Designing a minibinder against the SMI1 / KNR4 family protein from Gimesia chilikensis

Target sequence: MRDLSTLGFTQIREVCELSVLTGEQQFKLPDDYLIFLSYEPPEDLNLSFKFIESTTSQEWEGQVIEFLHYTASDINQAVVAVPDNPERILLPISVDAGGNYSYMDLTSASKQIIDVGYETGAISFLAETFGDFIDMLQVEDE
Starting binder sequence: EDRRFDRRFRRLLRRIRKLRRLAFRFLKRVRKGSKKISRTVYIRLKRMERFLIRRYKRLKSRKKRRKFYFKARRYLRRYERTFIENVKKAER

A model of the two together, with the target as the first chain:
């Protein structure tokens, strides 16, 4: 995972363990995401990435204007399932200006990062790990 | 409701509505390739309008609203370009 300070993030806390508890399952969050949670984002964030959107099979430009932050007190309420894939347990991690979220799939082996088409539940791959997702982001010019 | 928004943001909302109407017209053409793309675009633009209004109302400073406007405008321009290119490919 790249140096977050190059994206304008500032480390403001120590790295702490965090898990998601749902039913009988516990999902330990990956180390790269835990490191990320020790940082405060810059006030103004506009990042882009490219991916193949699964519904259209076309290259799509993604955007990040905000990363979501969690603590032990709120993370368990944040997880969601996709109607067509109810076995997946997803943690929202970022949002764009259009209200589209990127998710960490906690039920995947690598905790992969995905896009979910809201209306269809269609899943598009973004990155194998959170760190890889951070590495693919580009700073947008104003 | 629209009266509470500045001129730039109102123009952005009008552009979203115009593009959504265009996508809806392509849904009526019943061409298989363009129909799938147009349905996706139509639904996402409906969500975008609601999200922009909700986020804009939460932003209290003119500086934050202005920065959000430019991020949303860039997103919409990209989205329009992607829609037009994909519809052209699908109608081939």
């Amino acid at each position: 995972m790249r140096d977050l300070s190059t994206l304008g993030f500032t480390q403001i806390r120590e790295v702490c363990e965090l898990s998601v508890l749902t039913g009988e399952q516990q999902f330990k969050l990956p180390d790269d995401y835990l490191i990320f949670l020790s940082y405060e984002p810059p006030e103004d964030l506009n990042l882009s990435f490219k991916f193949i959107e699964s519904t259209t099979s076309q290259e799509w430009e993604g955007q990040v204007i905000e990363f979501l932050h969690y603590t032990a007190s709120d993370i368990n309420q944040a997880v969601v399932a996709v109607p067509d894939n109810p076995e997946r347990i997803l943690l929202p991690i970022s949002v764009d200006a259009g209200g589209n979220y990127s998710y960490m799939d906690l039920t995947s082996a690598s905790k992969q990062i995905i896009d979910v088409g809201y209306e269809t539940g269609a899943i598009s791959f973004l990155a194998e790990t959170f760190g890889d997702f951070i590495d693919m982001l580009q700073v947008e010019d104003e | 409701e629209d009266r509470r928004f500045d001129r730039r943001f109102r123009r952005l909302l009008r552009r979203i509505r115009k593009l959504r109407r265009l996508a809806f017209r392509f849904l009526k053409r019943v061409r298989k390739g363009s129909k799938k793309i147009s349905r996706t675009v139509y639904i996402r633009l409906k969500r975008m309008e609601r999200f922009l209004i909700r986020r804009y109302k939460r932003l209290k400073s003119r500086k934050k609203r202005r920065k959000f406007y430019f991020k949303a405008r860039r997103y919409l321009r990209r989205y329009e370009r992607t829609f037009i290119e994909n519809v052209k490919k699908a109608e081939r």

No measured affinities stand behind anything below: the structures and the outcomes alike are computed predictions.

1. If we introduced R55N into the template (the running best, at first the starting design), should we expect the binder to improve? No, a decline is predicted, and the template stays as it was. R55 sits on the binder's helix 2, where it forms a salt bridge with the target's E66. The variant's modelled pose is too uncertain to show what N55 does instead. A likely reason for the decline is charge: asparagine is neutral and cannot pair with E66 as arginine does.

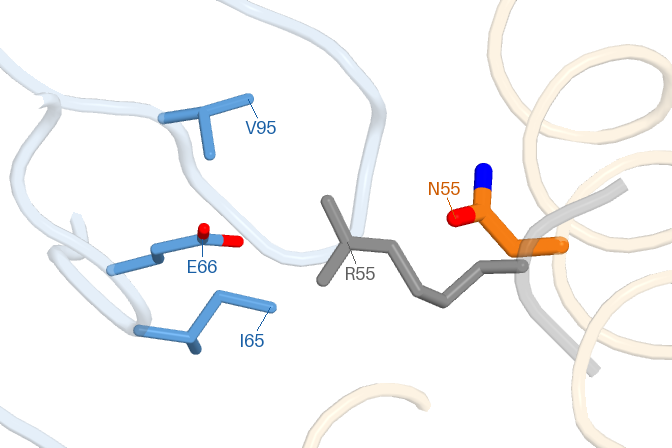
R55N in close-up, with the old side chain in gray, the new one in orange and the target's I65, E66 and V95 in blue. In every panel, a dashed line is a polar contact in that particular model; some don't hold up in repeat predictions, and the text doesn't count them.

2. Could you be kind and say whether after R74H the binder attaches to the target better than before? No, the prediction is about as before, so the template is kept. R74, on helix 3, packs against the target's E140 and forms a salt bridge with it. H74 only grazes N46 and E140, and the neighboring Y75 loses its packing on G98. Since so much contact goes at so little predicted cost, the salt bridge to E140 may have been worth little.

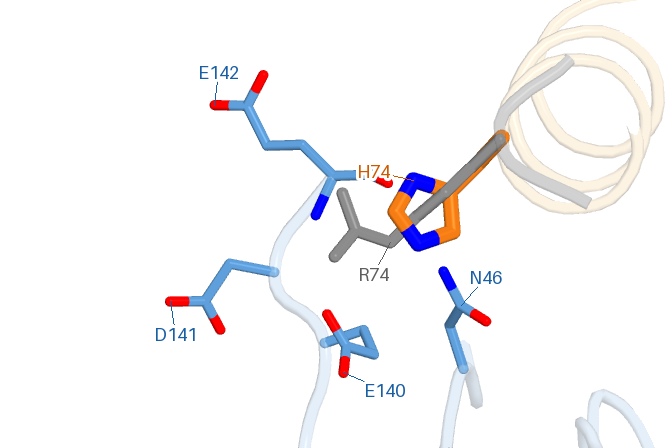
R74H in close-up, with the target's N46, E140, D141 and E142.

3. Tell me what R74W together with T82K does to affinity for the target. It is predicted to raise it by a large margin, and the variant becomes the new template. On helix 3, W74 still packs on the target's E140 and now covers S48 and Q63 too. One turn or so further on, T82 had packed on W60; K82 keeps that contact and adds a side-chain H-bond to the backbone of E59. On helix 2, R44 gains an H-bond to N100 and packs on it, and I37 reaches Q58. Tryptophan's broad ring plausibly helps by covering more surface, but the two mutations arrive together and the credit cannot be divided.

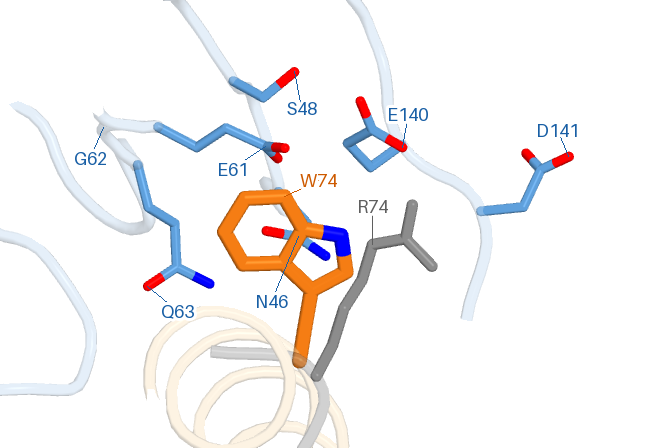
R74W in close-up, with the target's N46, S48, E61, G62, Q63, E140 and D141.

4. Is R44E, combined with K82A, a gain-of-affinity change? No, affinity is predicted to fall, and the template stands. R44 had a salt bridge with the target's D115 and an H-bond to N100; E44 loses both and only brushes Y118 and E119. A82 still packs on W60 but gives up the H-bond to the backbone of E59. New contacts appear elsewhere, including a salt bridge from the binder's R66 to E142, without rescuing the result. The likeliest problem is a negative charge placed near the acidic D115 and E119, though K82A may share the blame.

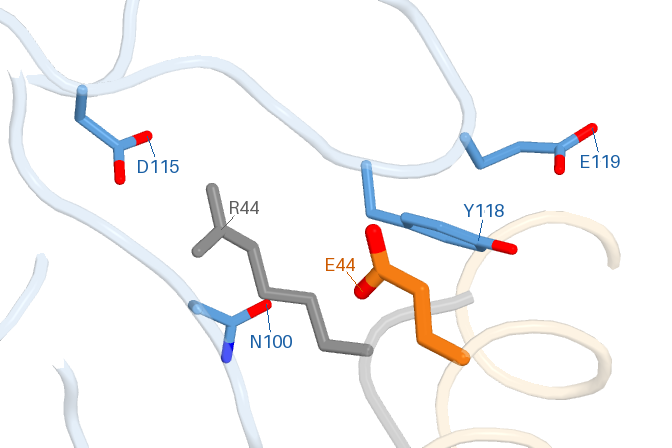
R44E in close-up, with the target's N100, D115, Y118 and E119.

5. Kindly let me know what you would expect R47T plus F68Y to do to the strength of binding, if anything. Probably nothing much, according to the prediction, and the template does not change. R47, on helix 2, H-bonds to the backbone of the target's G99 and to Y118, and packs on both; T47 is shorter and makes only loose contact with G98, G99 and E119. On helix 3, Y68 keeps F68's packing on I65 and A97 and adds an H-bond to the backbone of A97. The binder's K46 also picks up a salt bridge with E119. These gains may offset the loss at 47, but the pair cannot be separated.

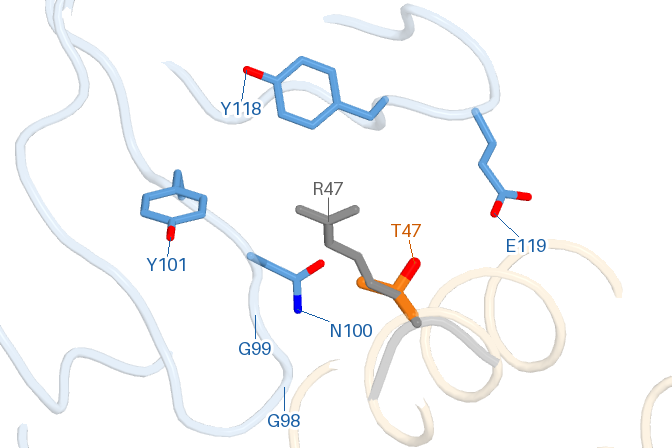
R47T in close-up, with the target's G98, G99, N100, Y101, Y118 and E119.

6. Estimate whether V41N with K82H improves, impairs or maintains binding. It likely maintains it, by prediction, and neither mutation is carried forward. V41, on helix 2, touches the target's W60 only lightly, and N41 has no lasting contact. H82 still packs on W60 but loses the H-bond to the backbone of E59. Around them, I37 lets go of T56 and Q58, while R44 gains a salt bridge with E119. One reading is that V41 had little contact to lose and that H82 keeps the more useful part of K82's role.

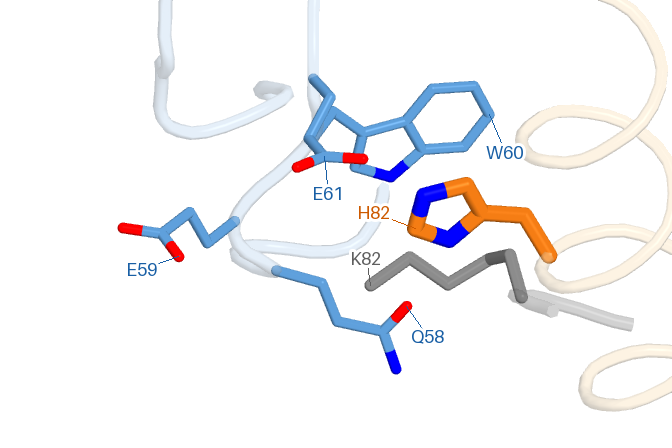
K82H in close-up, with the target's Q58, E59, W60 and E61.

7. If we introduced R47F and W74R, should we expect the binder to improve? No, a decline is predicted, so the template remains. F47 still packs on the target's Y118 but loses the H-bond to the backbone of G99. R74 forms a salt bridge with E140 and an H-bond to the backbone of D141, yet gives up W74's packing on S48 and Q63. It seems that charge at 74 does not make up for the lost aromatic surface, though R47F could be contributing to the decline.

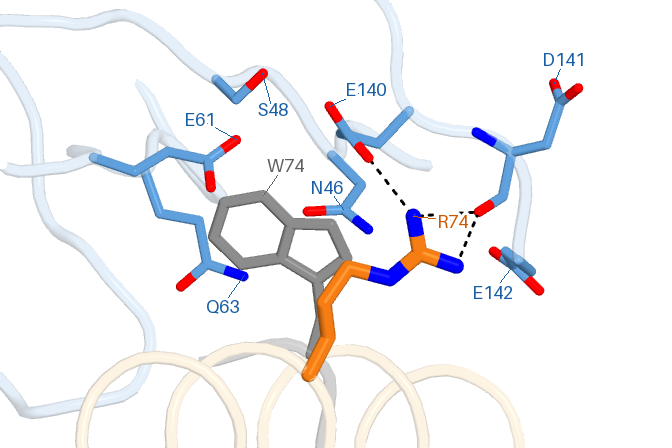
W74R in close-up, with the target's N46, S48, E61, Q63, E140, D141 and E142.

8. Could you be kind and say whether after Y75L the binder attaches to the target better than before? Yes, it is predicted to attach better, and this variant becomes the template. Y75, on helix 3, packs on the target's D96 and G98 and H-bonds to N100. L75 packs on Q63, D96 and A97 instead, while the binder's Y79 takes up an H-bond to N100. With a single mutation, the credit is clear. A nonpolar side chain probably suits this spot beside A97, and the polar contact to N100 is not lost from the interface.

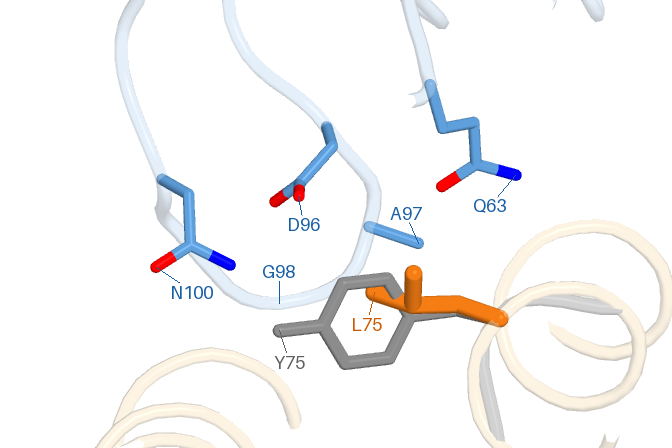
Y75L in close-up, with the target's Q63, D96, A97, G98 and N100.

9. Tell me what I43Y, K67R and F70R together do to affinity for the target. They are predicted to leave it about unchanged, and the template is kept. Y43, on helix 2, packs on the target's E119 just as I43 did. On helix 3, R67 still packs on D44 and gains salt bridges with E43 and D44, but R70 has no stable contact where F70 had packed on E142. The gain at 67 may be balanced by the loss at 70; the contacts alone cannot settle it.

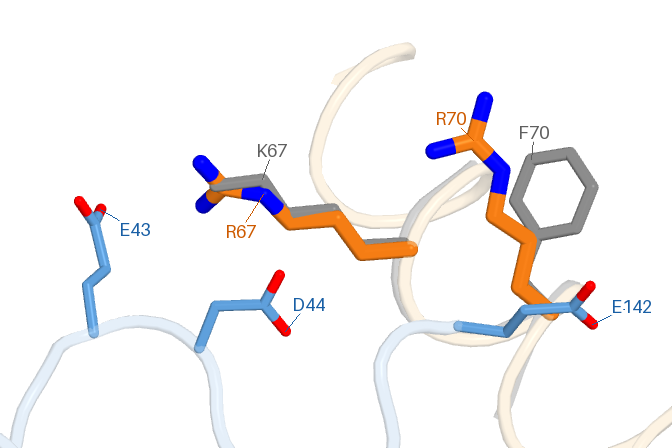
K67R and F70R in close-up, with the target's E43, D44 and E142.

10. Is I43Q, made alongside R47K, a gain-of-affinity substitution? No, predicted affinity is about the same, and the template holds. Q43 keeps I43's packing on the target's E119 and adds an H-bond to it. K47 reproduces what R47 did: an H-bond to the backbone of G99 and packing on G99 and Y118. The level result fits the chemistry, since lysine keeps arginine's positive charge and long reach, and the extra H-bond at 43 brings no visible benefit.

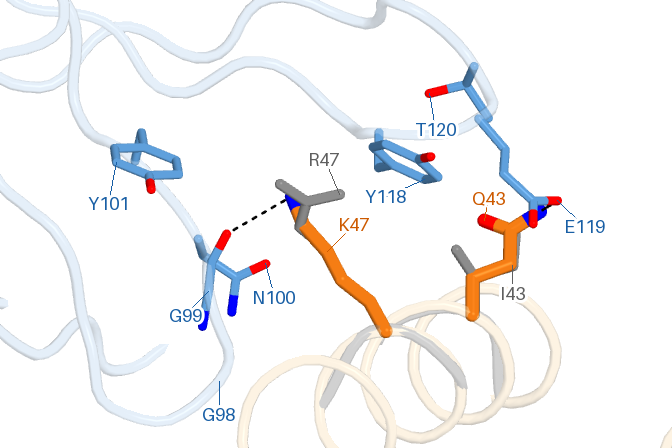
R47K and I43Q in close-up, with the target's G98, G99, N100, Y101, Y118, E119 and T120.

11. Kindly let me know what you would expect G33Q with F51Y to do to the strength of binding, if anything. It probably strengthens it, the prediction says, and both mutations enter the new template. G33, near the start of helix 2, had no lasting contact with the target, whereas Q33 H-bonds to the backbone of T56. Y51, further along the helix, keeps F51's packing on A97, G98 and G99 but leaves V95. A new polar contact at 33 is a plausible source of the gain, but no variant tests the two mutations apart.

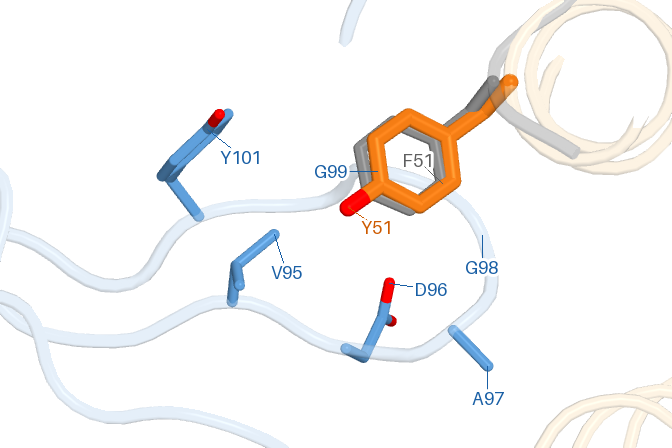
F51Y in close-up, with the target's V95, D96, A97, G98, G99 and Y101.

12. Estimate whether V41F plus W74K improves, impairs or maintains binding. It likely impairs it, by prediction, and the template is unchanged. F41 packs on the target's W60, as V41 does in this template. K74 keeps contact with E140, through a salt bridge, and H-bonds to the backbone of D141, but S48 and Q63 are left uncovered. Elsewhere, K46 loses its salt bridge with E119. As with W74R, charge seems a poor exchange for the tryptophan's broad packing, although here too a second mutation is present.

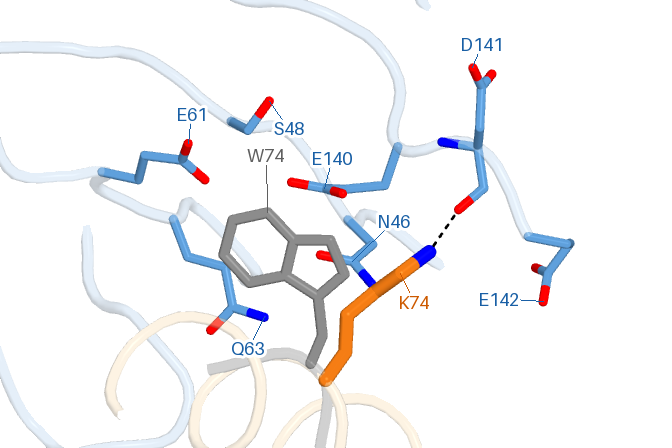
W74K in close-up, with the target's N46, S48, E61, Q63, E140, D141 and E142.

13. If we introduced I43Q and K71F, should we expect the binder to improve? No, expect a steep decline, the prediction says; the template stays. K71, on helix 3, is unusually well connected: its side chain forms a salt bridge with the target's D44 and an H-bond to the backbone of L45, it packs on N46 and I65, and its own backbone H-bonds to Q63. The variant's pose is too unreliable to read new contacts. Phenylalanine has no charge to offer D44, which probably matters. I43Q was also present in an earlier variant predicted to be level, so suspicion leans toward K71F without proving it.

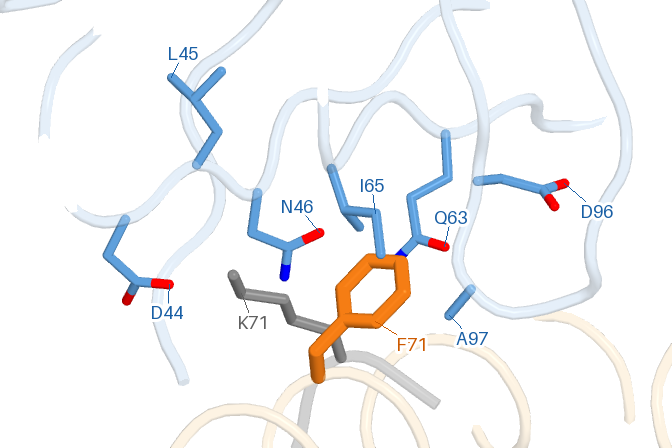
K71F in close-up, with the variant laid onto the earlier design's pose and the target's D44, L45, N46, Q63, I65, D96 and A97 shown.

14. Could you be kind and say whether after I43S and L75M the binder attaches to the target better than before? No, it is predicted to attach less well, and the template is retained. I43 packs on the target's Y118 and E119; the small, polar S43 only skims E119. M75 keeps L75's packing on Q63 but loses D96 and A97. Both positions give up packing, which probably explains the decline, though how much each contributes is unknown.

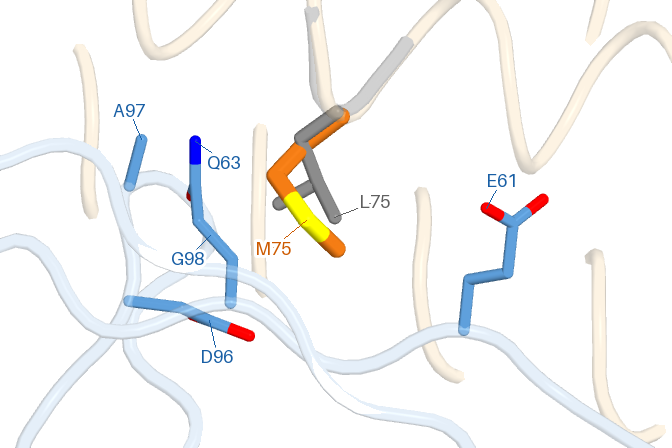
L75M in close-up, with the target's E61, Q63, D96, A97 and G98.

15. Tell me what L13A, V41L and K63R together do to affinity for the target. They are predicted to raise it, and all three pass into the new template. Position 13, on helix 1, has no lasting target contact before or after. L41 packs on the target's W60, as V41 did. On helix 3, K63 touched E43 only loosely, while R63 forms a salt bridge with it. That opposite-charge pairing is the clearest new contact, but the three mutations were never tried separately.

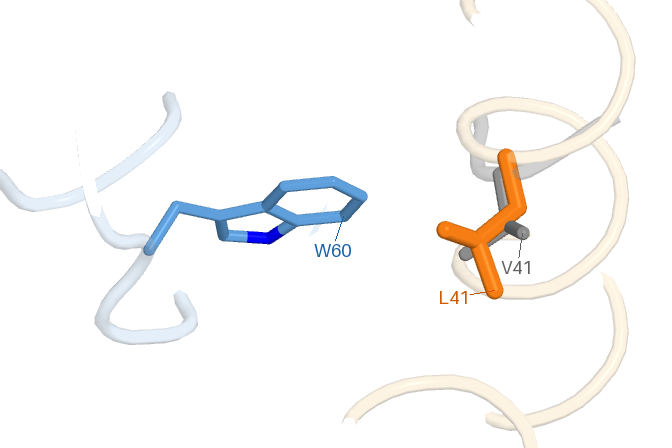
V41L in close-up, with the target's W60.

16. Is R44K, paired with R47Q, a gain-of-affinity change? No, affinity is predicted to be about unchanged, and the template is kept. K44 still packs on the target's W60 but loses the salt bridge with D115. Q47 H-bonds to the backbone of G98 and G99 and to N100, and still packs on Y118. Q47's added H-bonds may compensate for the lost salt bridge, and K44 at least keeps a positive charge near D115.

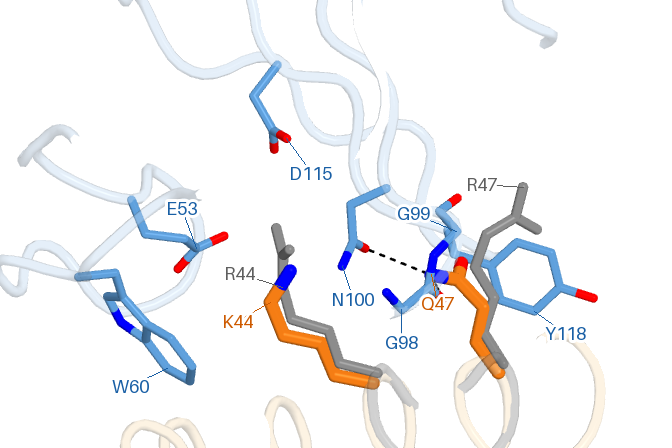
R47Q and R44K in close-up, with the target's E53, W60, G98, G99, N100, D115 and Y118.

17. Kindly let me know what you would expect I37L with K46L to do to the strength of binding, if anything. It probably weakens it, by prediction, and the template stands. L37, on helix 2, still packs on the target's T56 and adds W60, but leaves Q58. L46 has no lasting contact, where K46 had formed a salt bridge with E119. Losing that charge pairing is the plainest likely cause, though I37L cannot be cleared.

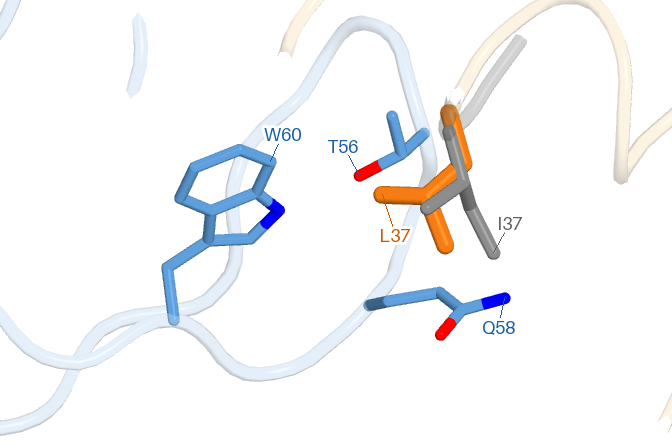
I37L in close-up, with the target's T56, Q58 and W60.

The best design overall is the template set by L13A, V41L and K63R, which also carries G33Q, F51Y, R74W, Y75L and T82K. It is predicted to bind far better than the starting design, with a confident modelled interface.

Final binder sequence: EDRRFDRRFRRLARRIRKLRRLAFRFLKRVRKQSKKISRTLYIRLKRMERYLIRRYKRLKSRRKRRKFYFKARWLLRRYERKFIENVKKAER

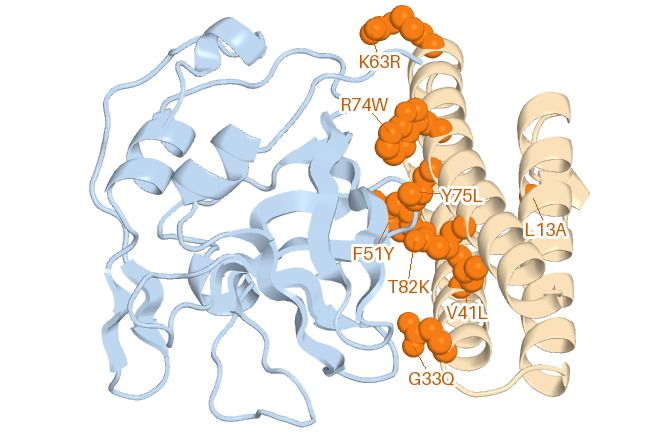
The whole final complex, with the target in pale blue, the binder in pale orange and the side chains that differ from the start as orange spheres.

What does this target want from a binder? The predictions favor two helices that set positive charge against its acidic residues and nonpolar or aromatic surface against its strands.

For charge, R55 facing E66 has the clearest support, because R55N was tried alone. K71, which engages D44 and the backbone of L45, also looks important, and R63 facing E43 looks helpful. At 44, a positive side chain is favored near D115: lysine came out level, while glutamate accompanied a decline. K46 facing E119 seems worth keeping.

For packing, a leucine at 75 is well supported by a single mutation, and methionine there accompanied a loss. Tryptophan at 74, spread over S48, Q63 and E140, is favored over arginine or lysine, though each comparison included another mutation. W60 welcomes packing from T40, L41, R44, Y79 and K82, and an aromatic residue at 51 suits A97, G98 and G99.

Some positions look tolerant. At 47, threonine, lysine and glutamine each came out level in company. At 43, tyrosine and glutamine did too, but serine was part of a weaker variant.

What the predictions advise against is removing charge that faces an acidic target residue, placing negative charge near D115 and E119, and giving up broad packing at 74 or 75 for a few polar contacts.